# Fitting antibody loops to the helices of an OsmC family protein

A surface that mixes charged and oily side chains poses an awkward chemical problem: a binder has to cover the hydrocarbon without leaving the neighboring charges stripped of water and unpaired. The target here, an OsmC family protein from Gammaproteobacteria, presented such a site, mostly on helices.

Target sequence: MEARVKWVEGLSFLGESASGHQLMMDGNSGDKAPSPMEMVLMAAGGCSAVDVVSILQKGRNDICGCEVKLTSQRREEAPRYFTHINLHFIVTGNDLTEKVVERAVQLSAEKYCSVSLMLEKAVKISHSFEIKTP

Starting antibody Fv: VH: QVQLVESGAEVKKPGSSVKVSCKASGGGADLLEFSWVRQAPGQGPEWMGGIDLITDTAKYAPKFQGRVTITADDFAGTVYMELSSLRSEDTAMYYCAKHFFIRRVLFIDVWGKGTTVTVSS VL: QSVLTQPPSVSAAPGQKVTISCSGSSSNIGKYAVSWYQQLPGTAPKLLIYDNNKRPSGIPDRFSGSKSGTSATLGITGLQTGDEADYYCGTAEDKYGVTAVFGGGTKLTVL

Backbone model:
């Protein structure tokens, strides 16, 4: 897999994926676009949400919403890398049970989420969930 | 409570192919990984291959590599196994199964009732 | 030839205990957890033990499993005539990619 990041101006950078998509990054504490650290956090949430939605859909569950709230802890001194990331899933659907949603979250965390499994080598990853009806 | 129902018994000529279907229902979050296992008369079970519907990948036992194809239709909830270049040794009961595989733990927790494929001239 | 080796048969009287062995290698039992299956005559196999020693719901505690090194053992106590079946061990194997493998089976006779 390949990608490029091109300097635009100041601390703003343009990312380009091999799949032909672009997004902006901002090294100035997220002033004009997500910071690189914010993008890592969102990537963990996005990868995990794809898994949870896919797993529940293949199980023929009536899912109509999925949100991941991400919180983190960082090293106190530079470099301020993540030490802990929590992924809190808010799953919306009809007749969803805690057992089914917990299972989907567990499968994402332990088997399917490449981003989380990669990050786990250096970062403590935790997960929680809640279920809502539409 | 996953339920697996294979298609009906088949009688085939040597050199032909067979495609067995398996309808899966129930399960909640567990309709993700399926295996095909065969059992010749008087023999133990033999894993032929499996499919992971999340990664959309199939794996095959070396003995069957090149002759077996496992596919799925997620919309229909159906898994297929096609075995080509049939021989009399392929006469067996063929099981659709649901497996679990995380880290170092692999097991088959649901078996279909099985379907017979008979290869005779 | 089965990748996992089991005795072809075992027997014991009702009420007694029997053990069934399963021998493998470092690429299978040495690396992956073992499962056990019961096959009653004319039926599909049924999961009896998973993750070396865990019982699914509905399996009585007179069925037990253990693993040591590259070998596994199924224990059955309080034998009943209804336990007369074929028993298979299974696990993963990592040689040319990760695949599933089974033992050749053990026929249990209750006399």
């Amino acid at each position: 897999m390949e990608a490029r990041v091109k300097w635009v101006e100041g601390l703003s950078f343009l990312g380009e994926s091999a799949s032909g998509h672009q997004l902006m990054m901002d090294g100035n504490s997220g002033d004009k676009a997500p910071s690189p650290m914010e993008m890592v956090l969102m990537a963990a949430g996005g990868c995990s949400a794809v898994d949870v939605v896919s797993i529940l859909q293949k199980g023929r569950n009536d899912i109509c919403g999925c949100e991941v709230k991400l919180t983190s802890q960082r090293r106190e001194e530079a470099p301020r890398y993540f030490t802990h990331i929590n992924l809190h899933f808010i799953v919306t659907g009809n007749d969803l049970t805690e057992k089914v949603v917990e299972r989907a979250v567990q499968l994402s965390a332990e088997k399917y989420c490449s981003v989380s499994l990669m990050l786990e080598k250096a970062v403590k990853i935790s997960h929680s969930f809640e279920i809502k009806t539409p | 409570q996953v339920q697996l129902v294979e298609s009906g018994a088949e009688v085939k000529k040597p050199g032909s192919s067979v495609k067995v279907s398996c309808k899966a229902s129930g399960g909640g979050a567990d309709l993700l990984e399926f295996s095909w296992v065969r059992q010749a008369p008087g023999q133990g079970p033999e894993w032929m291959g499996g499919i992971d519907l999340i990664t959309d990948t199939a794996k095959y036992a070396p003995k069957f590599q090149g002759r077996v194809t496992i596919t799925a239709d997620d919309f229909a909830g159906t898994v297929y196994m096609e075995l080509s270049s049939l021989r009399s040794e392929d006469t067996a009961m063929y099981y659709c199964a649901k497996h679990f595989f995380i880290r170092r733990v692999l097991f088959i927790d649901v078996w279909g009732k099985g379907t017979t494929v008979t290869v005779s001239s | 030839q089965s990748v996992l080796t089991q005795p072809p048969s075992v027997s014991a009287a009702p009420g007694q205990k029997v053990t069934i062995s399963c021998s493998g290698s470092s690429s299978n039992i040495g690396k992956y957890a073992v499962s056990w299956y019961q096959q009653l005559p004319g039926t599909a196999p049924k999961l009896l033990i998973y993750d070396n020693n865990k019982r699914p719901s509905g399996i009585p505690d007179r069925f037990s499993g253990s693993k040591s090194g590259t070998s596994a053992t199924l224990g059955i106590t309080g034998l009943q005539t209804g336990d007369e079946a074929d028993y298979y061990c299974g696990t993963a194997e990592d040689k040319y990619g990760v695949t599933a493998v089974f033992g050749g089976g053990t026929k249990l006779t209750v006399l």

All structures and binding effects described here were computed, not measured. Numbering runs sequentially along each chain, and VH and VL mark the antibody's heavy and light variable domains. Each mutant was built on and compared with the reference, the best design up to that point.

## The heavy-chain loops around target Ile55 and Tyr112

VH Ile54 to Leu was predicted to be beneficial, and this mutant became the reference. Both isomers lay against target Ser54, Ile55, Lys58 and Tyr112, while VH Leu32 gained contact with that tyrosine. Moving the branch farther from the backbone may have improved the fit.

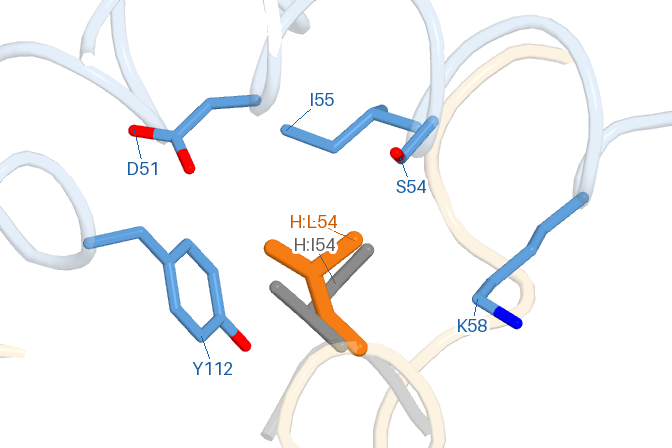
VH Ile54 to Leu, with the old side chain gray, the new one orange, and target residues including Ile55, Lys58 and Tyr112 blue. In every panel, a dashed line is a polar contact in that particular model; some don't hold up in repeat predictions, and the text doesn't count them.

With VH Leu32 to Tyr, Glu33 to Thr, Leu54 to Pro and Ile102 to Thr, predicted binding was far weaker. The model could not place the antibody reliably. Replacing three aliphatic contact residues and an acid paired with target Lys111 plausibly removed too much at once.

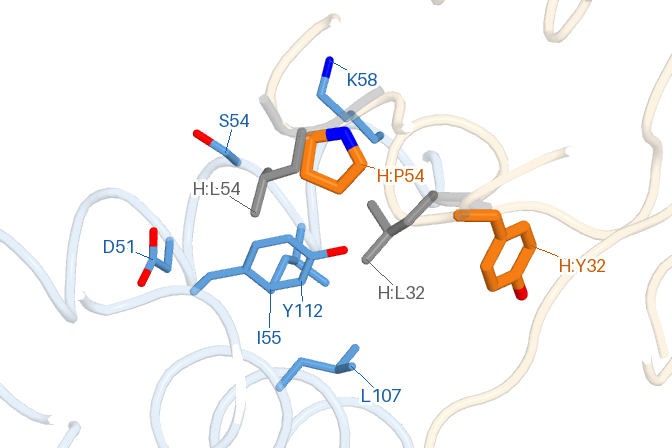
VH Leu54 to Pro and Leu32 to Tyr, overlaid on the earlier pose near target Ile55, Lys58 and Tyr112.

VH Gly28 to Ala, Asp30 to Ile, Asp52 to Arg and Ile102 to Gly made the antibody much less likely to bind, by the model. No dependable pose emerged. VH Asp30 had paired with target Arg103 and VH Asp52 had hydrogen-bonded to target Tyr112, so losing both acids may have suited this basic surface poorly.

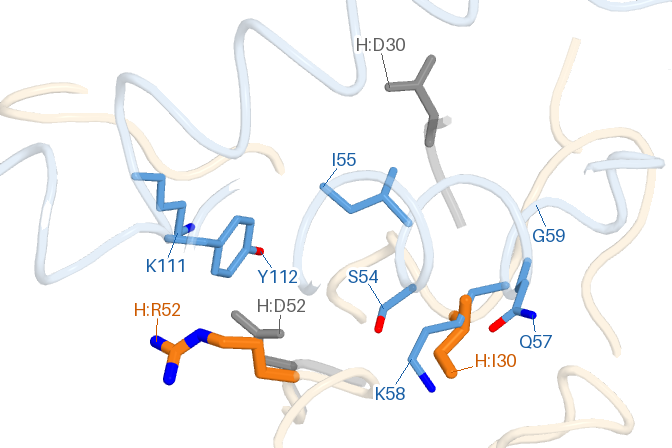
VH Asp52 to Arg and Asp30 to Ile, overlaid on the earlier pose near target Lys58, Lys111 and Tyr112.

VH Ala29 to Val, Leu53 to Thr, Phe100 to Met and Arg104 to Lys strengthened predicted binding and were carried forward. The alanine had touched target Arg103 and Ala104; the larger valine kept the former and reached Ile55 and Leu56, perhaps covering that oily patch better. VH Thr53 hydrogen-bonded to target Lys58, replacing a backbone bond, and VH Arg103 gained a salt bridge to target Glu120. VH Met100 only grazed the target, and VH Lys104 made no lasting contact. No single change could be credited.

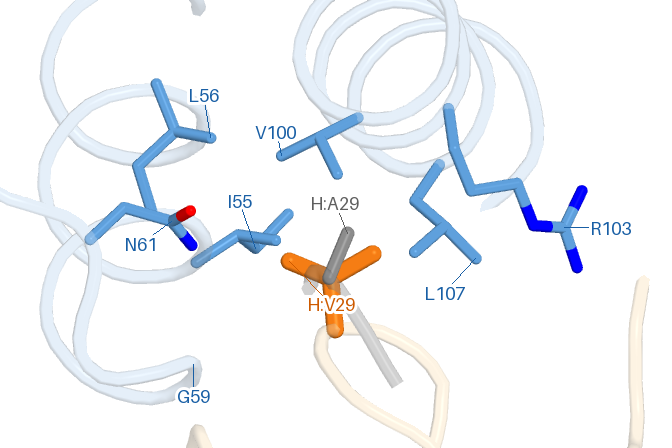
VH Ala29 to Val among target Ile55, Leu56 and Arg103.

## The CDR3 loops near target Glu110 and Lys111

Combining VH Met100 to Tyr and Arg103 to Asp with VL Asp94 to Ser and Ala100 to Ser was predicted to be deleterious. The charge reversal removed the bridge to target Glu120, and VH Asp74 lost its backbone hydrogen bond to target Arg60. The tyrosine and serines offered little contact in return.

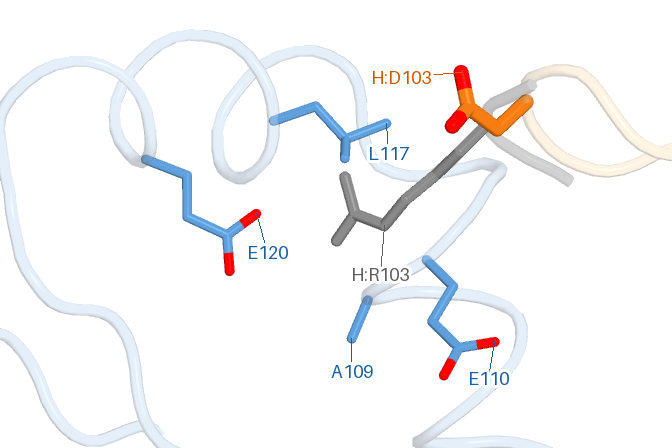
VH Arg103 to Asp near target Glu110, Leu117 and Glu120.

For VH Gly28 to Asn, Thr55 to Gly, Ile102 to Thr and Arg103 to Leu, predicted binding fell sharply. The replaced residues had supplied packing against target Tyr112, Glu110 and Lys111, plus the bridge to Glu120. The new pose was too uncertain to show which loss mattered.

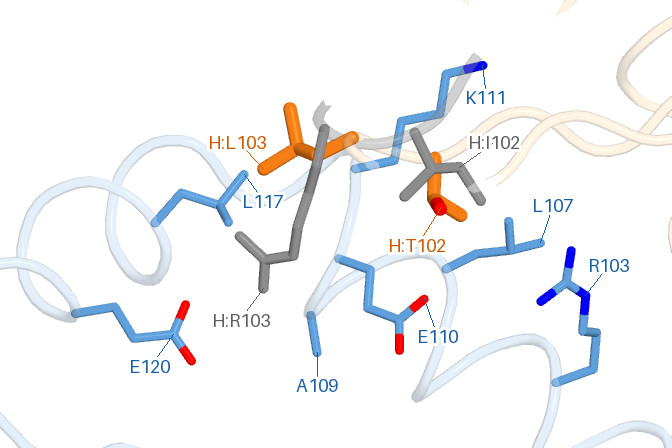
VH Ile102 to Thr and Arg103 to Leu near target Glu110, Lys111 and Glu120.

VH Arg103 to Asp, now with VL Glu93 to Leu, Val98 to Pro and Ala100 to Tyr, was predicted to be beneficial and gave the new reference. The bridge to target Glu120 again disappeared, and none of the changed VL residues made steady contact. Elsewhere, VH Asp52 gained a salt bridge to target Lys111. VH Phe101 moved its backbone hydrogen bond from target Lys111 to target Arg103 and settled against Glu110, while VH Ile102 lost its packing. The VL changes may have reshaped the neighboring heavy-chain loop indirectly.

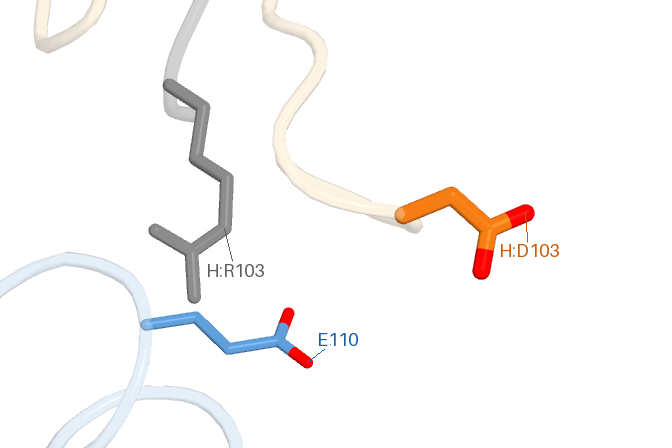
VH Arg103 to Asp beside target Glu110, with the old binder overlaid on the new pose.

A mutant carrying VH Leu32 to Ile, Phe101 to Ile and Leu106 to Gly, plus VL Tyr96 to Thr, was less likely to bind, by the model. VL Tyr96 had rested on target Lys111 and Leu117, contacts the shorter threonine lacked. VH Val29 left target Ile55 and Leu56, and VH Asp52 lost its salt bridge. New backbone hydrogen bonds to target Gly59, Arg60 and Asn61 apparently did not compensate.

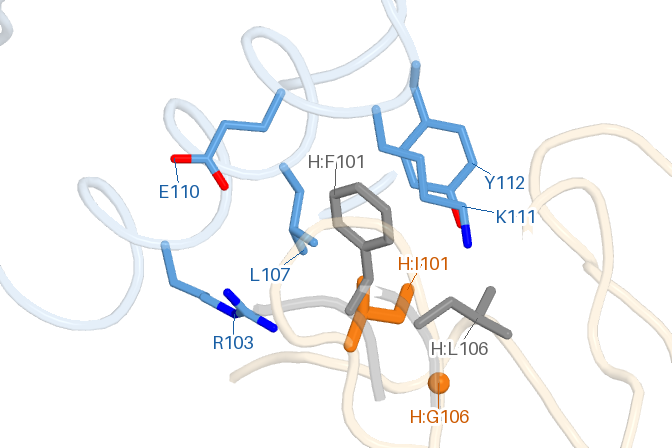
VH Phe101 to Ile and Leu106 to Gly near target Leu107, Glu110 and Lys111.

## CDR-H1 and the patch at target Leu56

VH Gly28 to Asp, Val29 to Phe, Asp52 to Lys and Phe101 to Tyr were predicted to be strongly deleterious, leaving no trustworthy pose. Phenylalanine may have crowded the valine's niche, and lysine put a positive charge where an acid had paired with target Lys111.

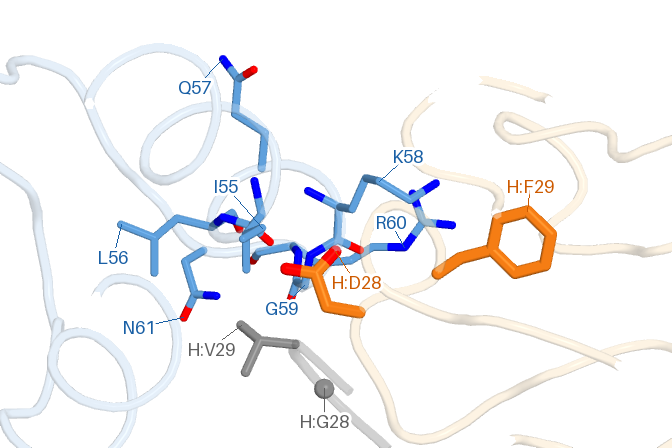
VH Val29 to Phe and Gly28 to Asp, overlaid on the earlier pose near target Ile55, Leu56 and Gly59.

Predicted binding stayed about level with VH Val29 to Ala, Asp103 to Arg and Lys104 to Arg, plus VL Ala92 to Ser, so the reference stood. Alanine gave up target Ile55 and Leu56, but VH Arg104 bridged to target Glu120 and VH Arg103 made a backbone hydrogen bond to target Glu110. Gains and losses may have cancelled.

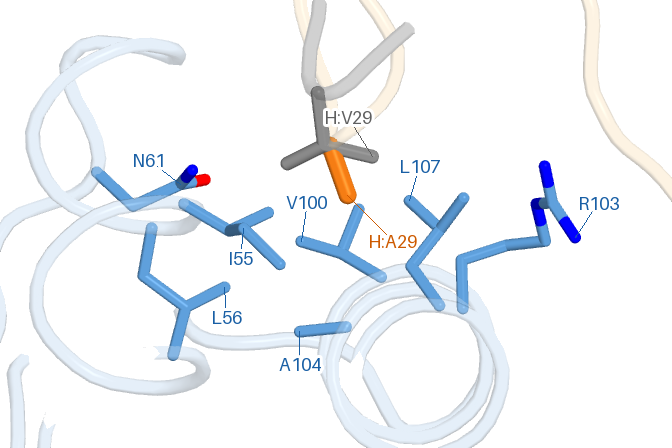
VH Val29 to Ala near target Ile55, Leu56, Arg103 and Ala104.

VH Val29 to Tyr, Glu33 to Gln and Thr55 to Glu, together with VL Tyr96 to Trp, greatly weakened predicted binding. VH Tyr29 sat outside the valine's niche, merely brushing target Gly59. The neutral glutamine could not keep the salt bridge to target Lys111, and the tryptophan held that lysine but lost target Leu117.

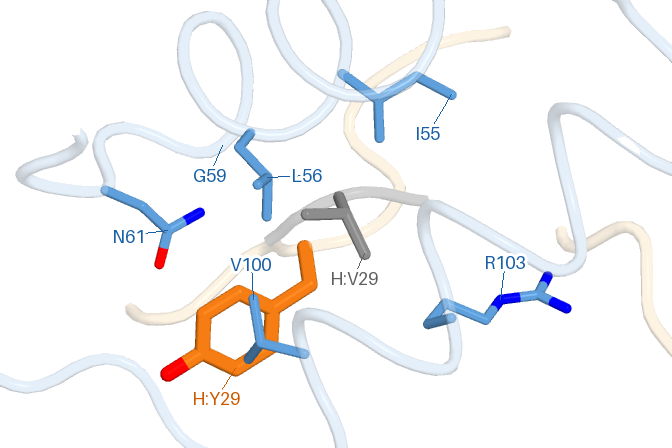
VH Val29 to Tyr near target Ile55, Leu56 and Gly59.

With VH Gly28 to Asn, Val29 to Ser and Phe101 to Ile, plus VL Tyr96 to Glu, the model found binding much less likely. Serine traded the valine's packing for a hydrogen bond to the backbone of target Val100. VH Ile101 lost target Glu110, and VL Glu96 scarcely reached target Lys111 despite its opposite charge. Reduced nonpolar contact was a plausible cause.

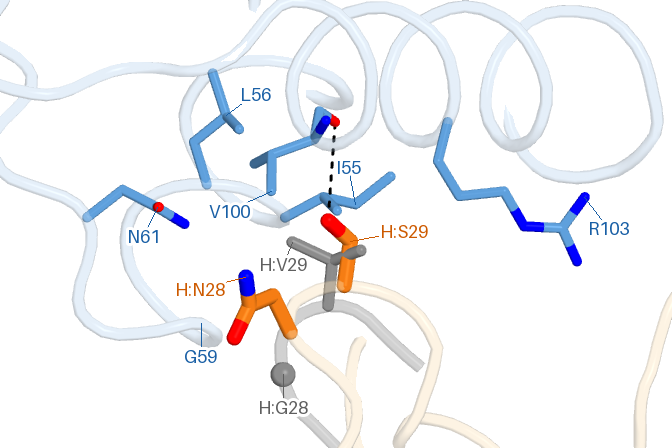
VH Val29 to Ser and Gly28 to Asn near target Leu56, Gly59 and Val100.

## The light-chain loops

VL Gly97 to Asp was predicted to be neutral and was not kept. Neither residue engaged the target steadily, and VH Asp103 approached the like-charged target Glu110 without evident cost.

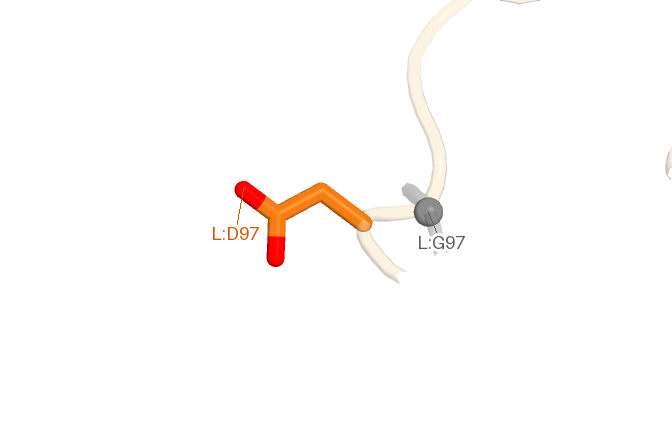
VL Gly97 to Asp, with no target residue close enough to draw.

VL Lys95 to Ala left predicted binding about the same, and the reference was retained. The lysine had no stable target partner to lose, and a new contact between VH Phe101 and target Leu107 brought no clear benefit.

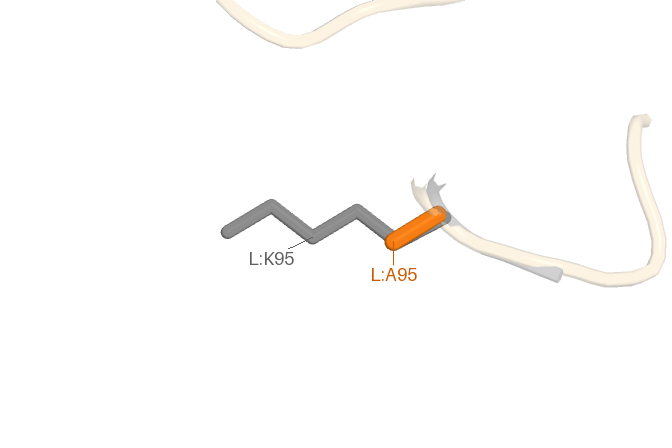
VL Lys95 to Ala, with no target residue within drawing range.

After VL Tyr32 to Asn, the antibody was about as likely to bind, by the model, and the change was dropped. Neither side chain held the target. VH Asp103 gained a backbone hydrogen bond to target Glu110, possibly offset by repulsion between the two acids.

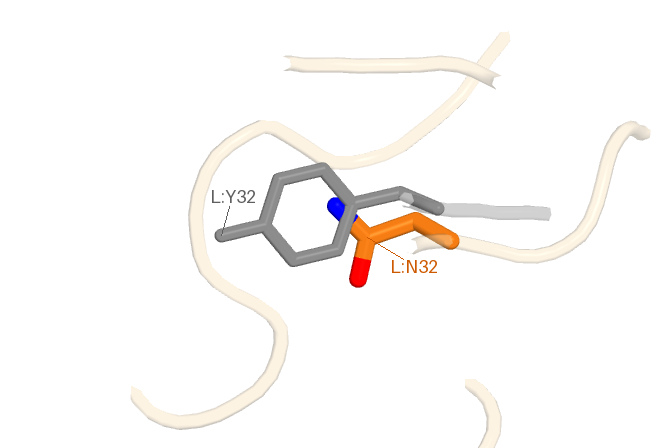
VL Tyr32 to Asn, with no target residue near enough to show.

## The heavy-chain contacts with target Arg103 and Lys111

VH Gly28 to Ser, Val29 to Leu, Asp30 to Tyr and Asp52 to Glu made predicted binding far weaker. Leucine touched target Val100 and Arg103 but missed Ile55 and Leu56, and tyrosine replaced the salt bridge to target Arg103 with packing alone. VH Glu52 preserved the aspartate's interactions, although VH Thr55 lost contact with target Tyr112.

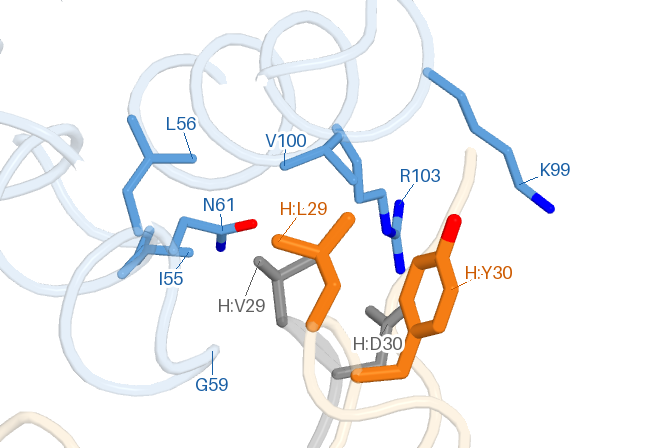
VH Val29 to Leu and Asp30 to Tyr near target Ile55, Leu56, Val100 and Arg103.

## The whole interface

The best design combined VH Ala29 to Val, Leu53 to Thr, Ile54 to Leu, Phe100 to Met, Arg103 to Asp and Arg104 to Lys with VL Glu93 to Leu, Val98 to Pro and Ala100 to Tyr. Its predicted binding was far stronger than the starting antibody's, and its interface was modelled with confidence.

Final sequence: VH: QVQLVESGAEVKKPGSSVKVSCKASGGGVDLLEFSWVRQAPGQGPEWMGGIDTLTDTAKYAPKFQGRVTITADDFAGTVYMELSSLRSEDTAMYYCAKHMFIDKVLFIDVWGKGTTVTVSS VL: QSVLTQPPSVSAAPGQKVTISCSGSSSNIGKYAVSWYQQLPGTAPKLLIYDNNKRPSGIPDRFSGSKSGTSATLGITGLQTGDEADYYCGTALDKYGPTYVFGGGTKLTVL

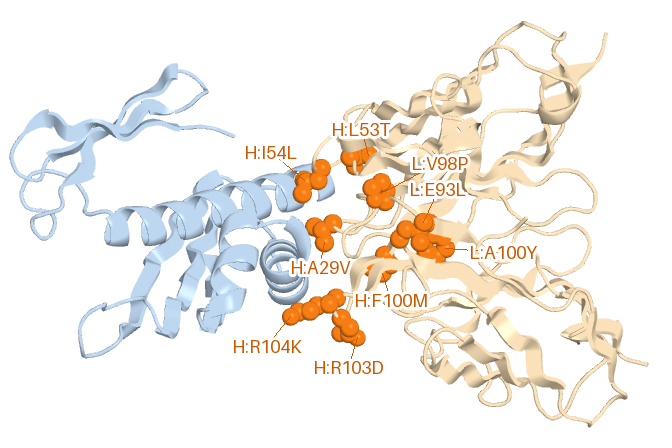
The final complex, with the target pale blue, the binder pale orange and side chains that differ from the start as orange spheres.

The predictions favored compact hydrophobic contacts flanked by acids. Leucine at VH 54, against target Ile55 and Tyr112, was the only improvement isolated as a single change. Valine at VH 29 reached target Ile55 and Leu56, though alanine was tolerated in one combination. Among the acids, VH Asp30 paired with target Arg103, VH Glu33 and Asp52 with target Lys111, and framework VH Asp74 with target Lys58. The rings of VH Phe101 and VL Tyr96 also lay against target Lys111, while VH Leu32 and Thr55 covered target Tyr112. A bridge to target Glu120 appeared optional, and single VL changes outside the contact area made little difference.

The warnings were less certain, because each came from mutants with several changes. The predictions favored avoiding bulky or polar residues at VH 29, keeping a hydrophobic side chain at VH 102, and giving up neither the aromatic rings around target Lys111 nor the acids facing the target's positive charges.